The target is bacterial holo-[acyl-carrier-protein] synthase: MNIGIDIIEVARIELSHAKYGRKFLERVLTDSEIAYCLSKSNPFESIAARFACKEAIGKALGTGISKDFGFHSVEISNDKFGKPVVKVRGKVKGLLRKKIHLSLSHTHDYAVAVAVIEP

The starting binder is a nanobody, numbered sequentially along its chain: QVQLVESGGGSVQAGGSLRLSCAASGSTSGIFKVGWFRQAPGKEREGVAALFPGDGFAYYADSVKGRFTVSLDNAKNTVYLQMNSLKPEDTALYYCAARDLSGAGRRPAGSYDYWGQGTQVTVSA

All structures and outcomes here are computed predictions, and none has been confirmed by experiment.

What happens when the binder's CDR3 takes Gly105Leu and Pro108Gly together? The modelled interface improves. Gly105 has no consistent contact with the target, whereas Leu105 rests against Ala11, Arg12 and Leu15 on a target helix. Pro108 only grazes the target's Asp109, and Gly108 grazes Asp109 and Ala11. A leucine covering nonpolar surface is a plausible source of the gain, although glycine may also relax the loop, and the pair cannot be separated here. This variant becomes the baseline, the design against which new swaps are judged.

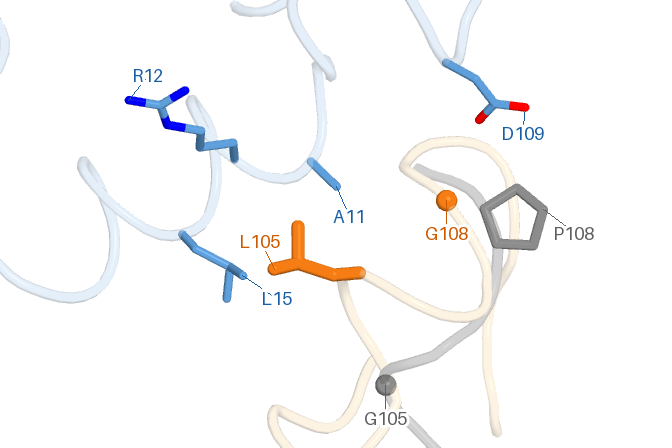
Gly105Leu and Pro108Gly near Ala11, Arg12, Leu15 and Asp109, with the old binder laid onto the new pose, old side chains gray, new ones orange and target residues blue. The close-ups each come from a single predicted structure, whose polar contacts are dashed; the text follows the consensus of the predictions, so the two can differ.

How does the binder fare with Phe52His in CDR2 and Arg99Trp in CDR3? The pair is predicted to destabilize the complex severely, and the variant cannot be placed reliably on the target. In the baseline, Phe52 lies against the target's Glu14, His17, Ala18 and Phe44, while Arg99 forms a salt bridge with Glu14. Histidine is smaller and more polar than phenylalanine, and tryptophan has no positive charge, so either swap could be responsible. Neither is kept.

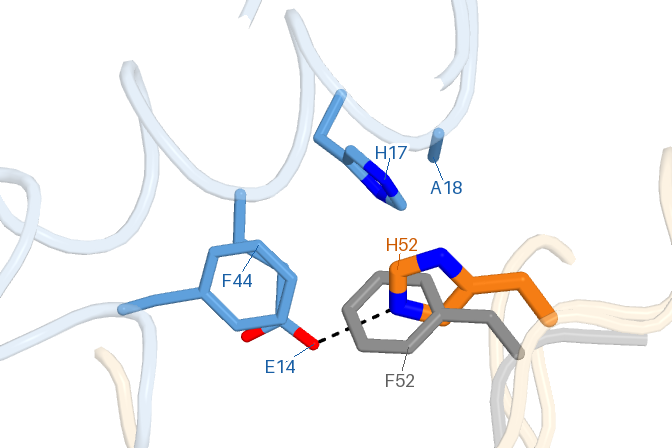
Phe52His beside the target's Glu14, His17, Ala18 and Phe44.

What does Lys33Arg do in CDR1? It is predicted to diminish binding sharply, leaving no dependable binding arrangement. The binder's Lys33 also forms a salt bridge with the target's Glu14. Arginine preserves the charge, so the likely difficulty is shape: its broad, flat tip may not fit where lysine's compact amine does. Lys33 stays.

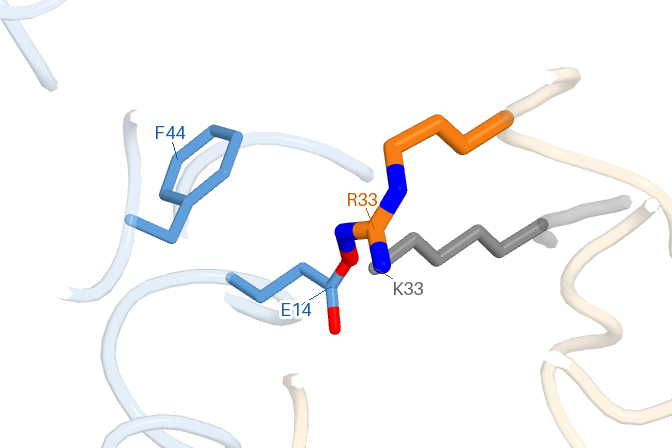
Lys33Arg with the target's Glu14 and Phe44.

What follows from Tyr59Ile in CDR2? The modelled interaction gets much weaker. Tyrosine spans the target's Ser41, Pro43 and Phe44, but isoleucine retains only Pro43, and the binder's Phe52 also loses touch with His17 and Ala18. A short, branched side chain apparently cannot replace the reach and flat face of the ring, even though it is hydrophobic. The baseline is unchanged.

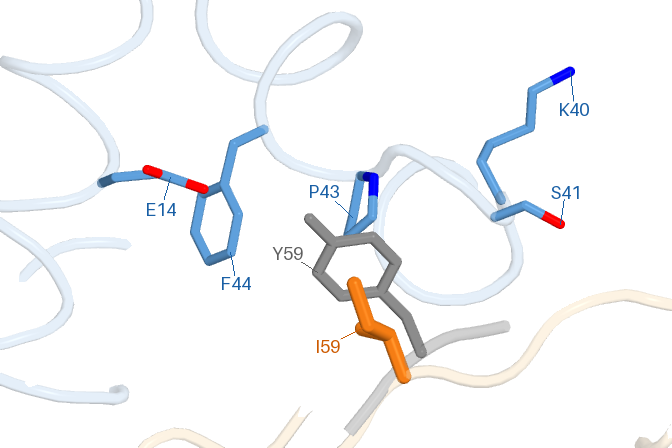
Tyr59Ile near the target's Ser41, Pro43 and Phe44.

And Phe57Tyr, in the same loop? The modelled interface is about as good as before. Phe57 sits against the target's Leu38, Pro43 and Phe44. Tyrosine keeps these partners, reaches His17 and forms a hydrogen bond to the backbone of Leu38. The new bond may merely repay the cost of taking a hydroxyl out of water. The swap is not adopted.

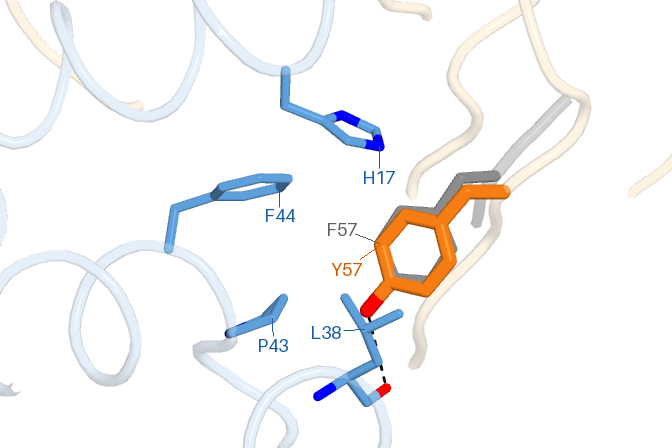
Phe57Tyr among the target's His17, Leu38, Pro43 and Phe44.

What if Phe57Tyr is combined with Tyr59Ala? The modelled interface deteriorates greatly, and no trustworthy placement of the binder emerges. Because Tyr57 alone makes little difference, suspicion falls on Ala59, whose methyl group is too small to cover the target's Ser41, Pro43 and Phe44 as tyrosine does. Both swaps are set aside.

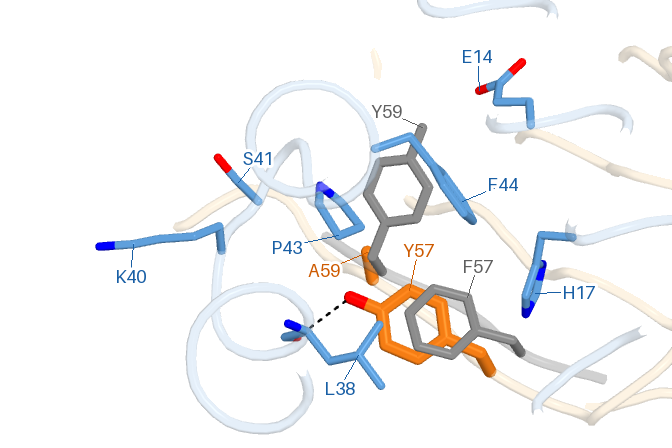
Phe57Tyr and Tyr59Ala near the target's His17, Leu38, Ser41, Pro43 and Phe44.

How does Phe57Leu compare with the baseline? It is predicted to boost binding. Leucine keeps the contact with the target's Leu38 and adds His17, while giving up Pro43 and Phe44 in this model, and the binder's Phe52 loses Ala18. These contacts do not readily explain the gain. Perhaps a smaller, more flexible hydrophobic group settles between the target's helices more easily than either ring. Leu57 joins the baseline.

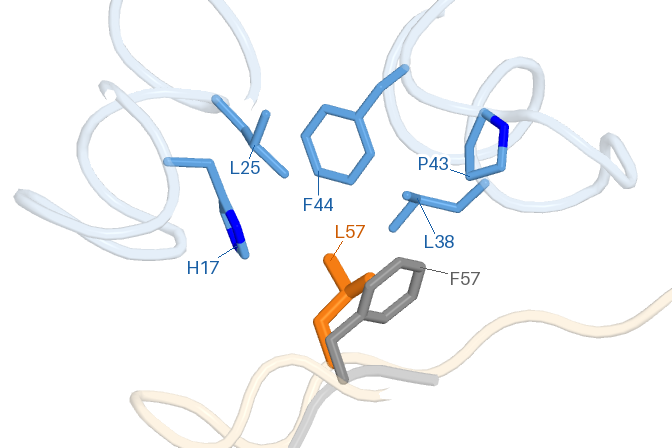
Phe57Leu with the target's His17, Leu25, Leu38, Pro43 and Phe44.

What is the effect of Ala104Asn in CDR3? The modelled interaction gets weaker. Ala104 touches the target's Leu15, whereas asparagine finds no lasting partner. Although the binder's Lys33 gains contact with Glu14, its Leu105 loses Ala11 and Arg12, and its Ala109 loses Val10. A larger, polar group seems to suit this nonpolar spot poorly and to unsettle the surrounding loop. Alanine is retained.

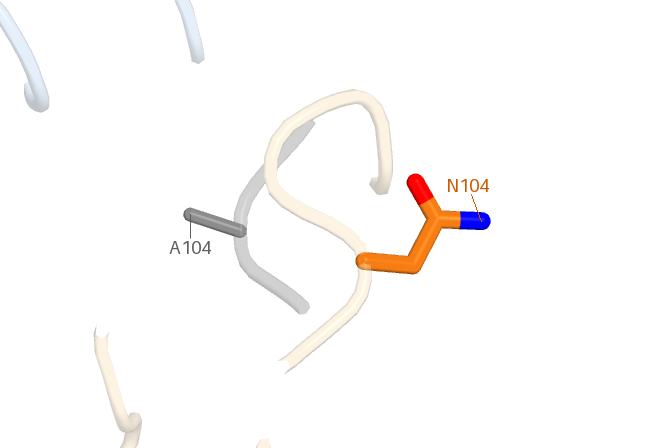
Ala104Asn with the old binder laid onto the new pose and no target residue near enough to be drawn.

What about Leu101Gln, also in CDR3? This swap is predicted to stabilize the complex. Both leucine and glutamine merely brush the target's Leu15, so the contacts offer no explanation. One possibility is that a polar side chain is more comfortable at a position that buries little against the target. Gln101 is carried forward.

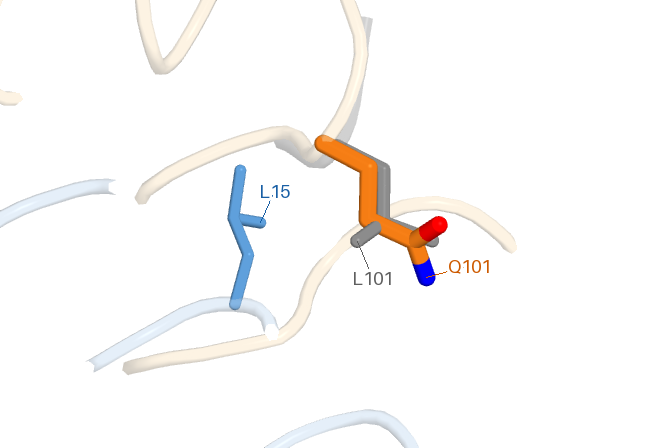
Leu101Gln near the target's Leu15.

What does the binder's Leu105Asn bring? The modelled interface deteriorates markedly. Leucine lies along the target's Ala11, Arg12 and Leu15, while asparagine makes only glancing contact with Leu15. Extra contact between the binder's Lys33 and the target's Glu14 does not compensate. The two side chains are similar in size, which suggests that nonpolar character is what matters here. Leu105 remains in the baseline.

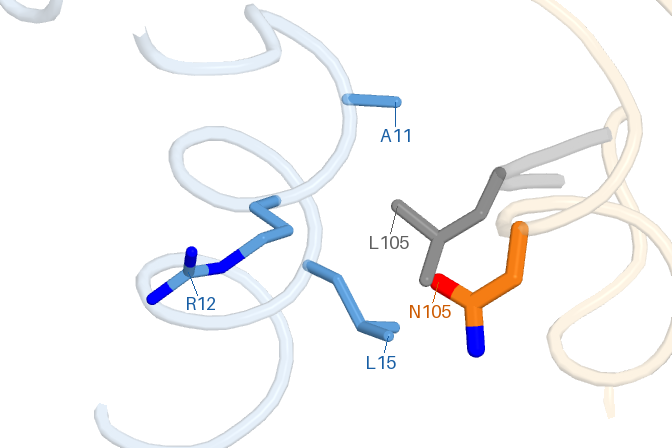
Leu105Asn beside the target's Ala11, Arg12 and Leu15.

How do Asp55Asn in CDR2 and Ala109Ser in CDR3 act together? They are predicted to diminish binding substantially. Asp55 hydrogen-bonds to the target's His17 and touches Gly21. Asparagine stays by Gly21 but bonds to the backbone of His17. The binder's Ala109 contacts the target's Val10 and Ala11 and makes a backbone hydrogen bond to Asp109, whereas serine keeps only Val10 and bonds to the backbone of His108.

Elsewhere, the binder's Leu57 trades Leu38 for Gly21, and its Tyr59 leaves Ser41 and bonds to His17. CDR2 appears to have shifted, but this variant alone cannot show which swap is responsible. The pair is dropped.

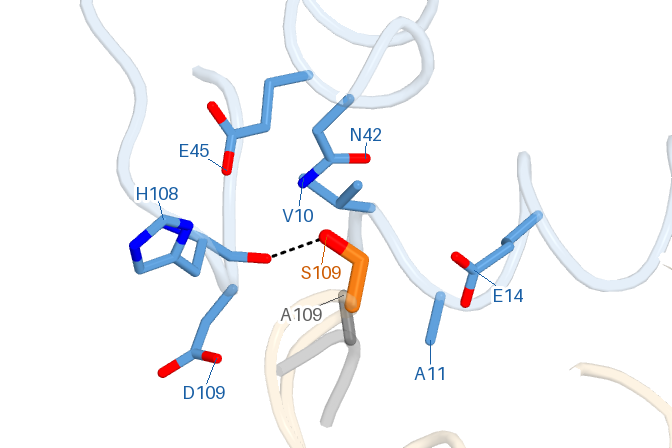
Ala109Ser near the target's Val10, Ala11, His108 and Asp109.

What does the binder's Ala109Ser do by itself? The modelled interaction is essentially unchanged. Serine preserves alanine's contacts with the target's Val10 and Ala11 and the backbone bond to Asp109, and adds a hydrogen bond to the backbone of His108. Either small residue seems to fit, which points to Asp55Asn, or its combination with serine, as the cause of the previous loss. The baseline keeps alanine.

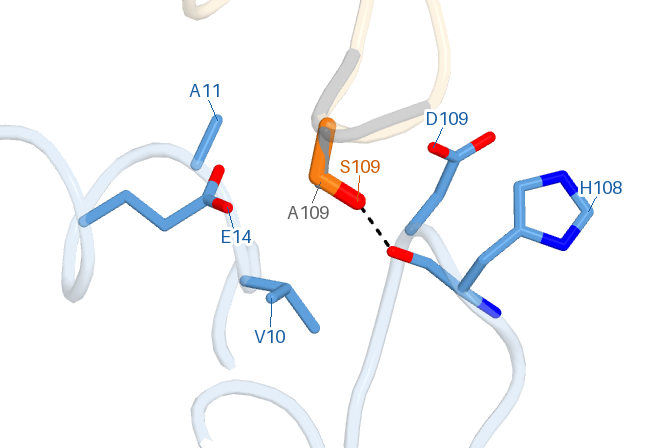
Ala109Ser with the target's Val10, Ala11, Glu14, His108 and Asp109.

How does CDR2 respond to Asp55His? The swap is predicted to destabilize the complex considerably. Histidine keeps the target's Gly21 and adds Ala18, but like asparagine it bonds to the backbone of His17. Again the binder's Leu57 loses Leu38, and its Tyr59 leaves Ser41, this time for His17 and Leu38. Both replacements remove a negative charge, so aspartate's carboxylate may be what holds the loop in register at His17. Asp55 stays.

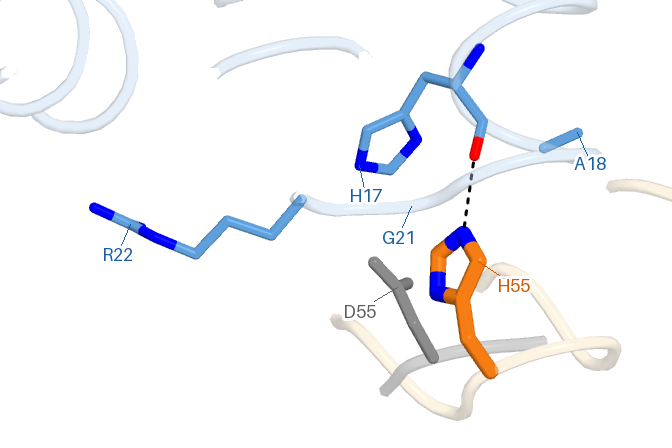
Asp55His near the target's His17, Ala18, Gly21 and Arg22.

What comes of pairing Phe52Tyr in CDR2 with Leu105Val in CDR3? Predicted binding stays roughly level. Tyr52 keeps the target's Glu14, His17 and Phe44 and adds a hydrogen bond to Glu14, but loses Ala18. Val105 keeps Ala11 and Arg12 while exchanging Leu15 for Glu9, and the binder's Tyr59 loses Phe44. Each swap preserves the general character of its side chain, so both may be harmless, or a gain may cancel a loss. Neither enters the baseline.

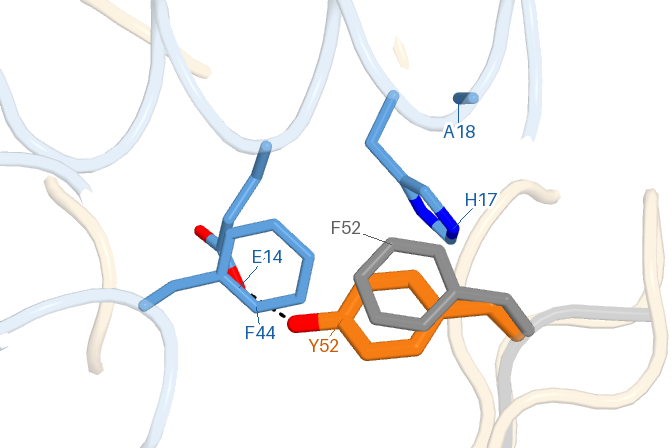
Phe52Tyr among the target's Glu14, His17, Ala18 and Phe44.

What happens with Phe52Asp and Tyr59Gln, both in CDR2? The modelled interface deteriorates drastically, with no credible position found for the binder. The variant removes the ring that covers the target's Glu14, His17 and Ala18 and the ring that covers Ser41 and Pro43, both of which also meet Phe44. Aspartate might additionally repel Glu14, though the swaps' separate shares are unknown. The baseline stands.

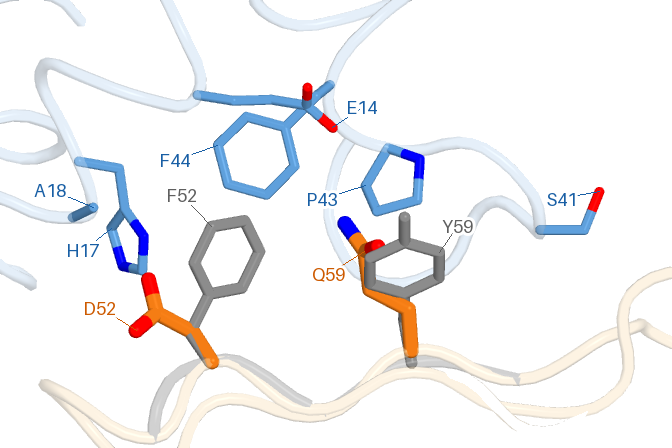
Phe52Asp and Tyr59Gln, with the variant laid onto the earlier design's pose, near the target's Glu14, His17, Ala18, Ser41, Pro43 and Phe44.

Where does Tyr59Asp leave the binder? The modelled interaction becomes far weaker. Like isoleucine, aspartate holds on to the target's Pro43 but loses Ser41 and Phe44. New backbone hydrogen bonds, from the binder's Tyr60 to the target's Ser41 and from the binder's Gly110 to the target's Asp109, do not make up the difference. Since nonpolar and charged replacements both do poorly, the missing ring is the likeliest explanation. Tyr59 is kept.

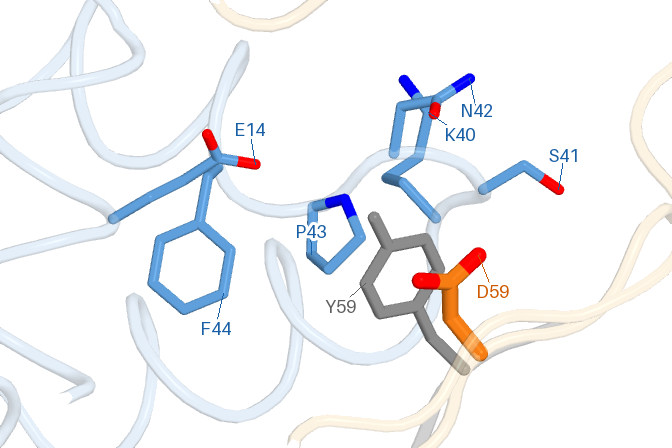
Tyr59Asp near the target's Ser41, Pro43 and Phe44.

The best design overall carries Phe57Leu, Leu101Gln, Gly105Leu and Pro108Gly. It is predicted to bind far better than the starting nanobody, and its interface is modelled with confidence.

Its sequence is: QVQLVESGGGSVQAGGSLRLSCAASGSTSGIFKVGWFRQAPGKEREGVAALFPGDGLAYYADSVKGRFTVSLDNAKNTVYLQMNSLKPEDTALYYCAARDQSGALRRGAGSYDYWGQGTQVTVSA

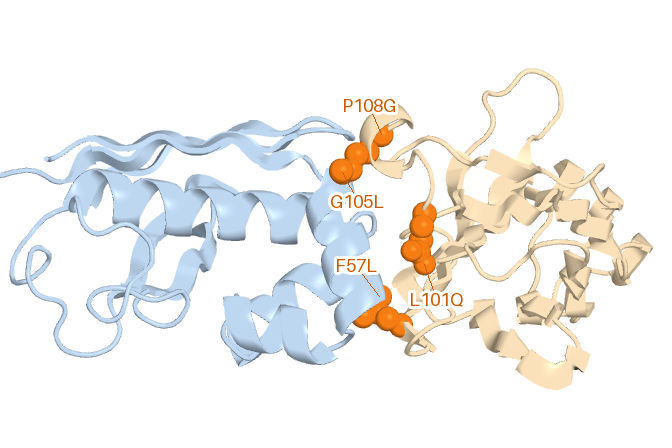
The whole final complex, with the target pale blue, the binder pale orange and side chains that differ from the start shown as orange spheres.

For this target, the predictions favor a binder that meets Glu14 with the positive charges of Lys33 and Arg99, and His17 with Asp55. They favor aromatic rings at binder positions 52 and 59, with Phe52 against Glu14, His17, Ala18 and Phe44, and Tyr59 across Ser41, Pro43 and Phe44. At binder position 57, leucine does better than either ring tried, and in the final model it touches the target's His17, Leu38 and Phe44. The framework's Lys65 bonds to the backbone of the target's Ser39, though its importance is untested.

Along the target's Val10, Ala11, Arg12 and Leu15, the predictions favor nonpolar cover from the binder's Ala104 and Leu105, plus a small residue, alanine or serine, at 109. Glutamine is preferred to leucine at the peripheral position 101, while Gly108 is supported only in company with Leu105. The swaps to avoid are arginine at 33, asparagine at 104 or 105, and those that strip the charge from 55 or the ring from 59. Variants with a nonaromatic or more polar small ring at 52 also fare badly, though always alongside another swap. Extra hydrogen bonds alone bring no predicted gain in these variants, and shape and nonpolar fit appear to count for more.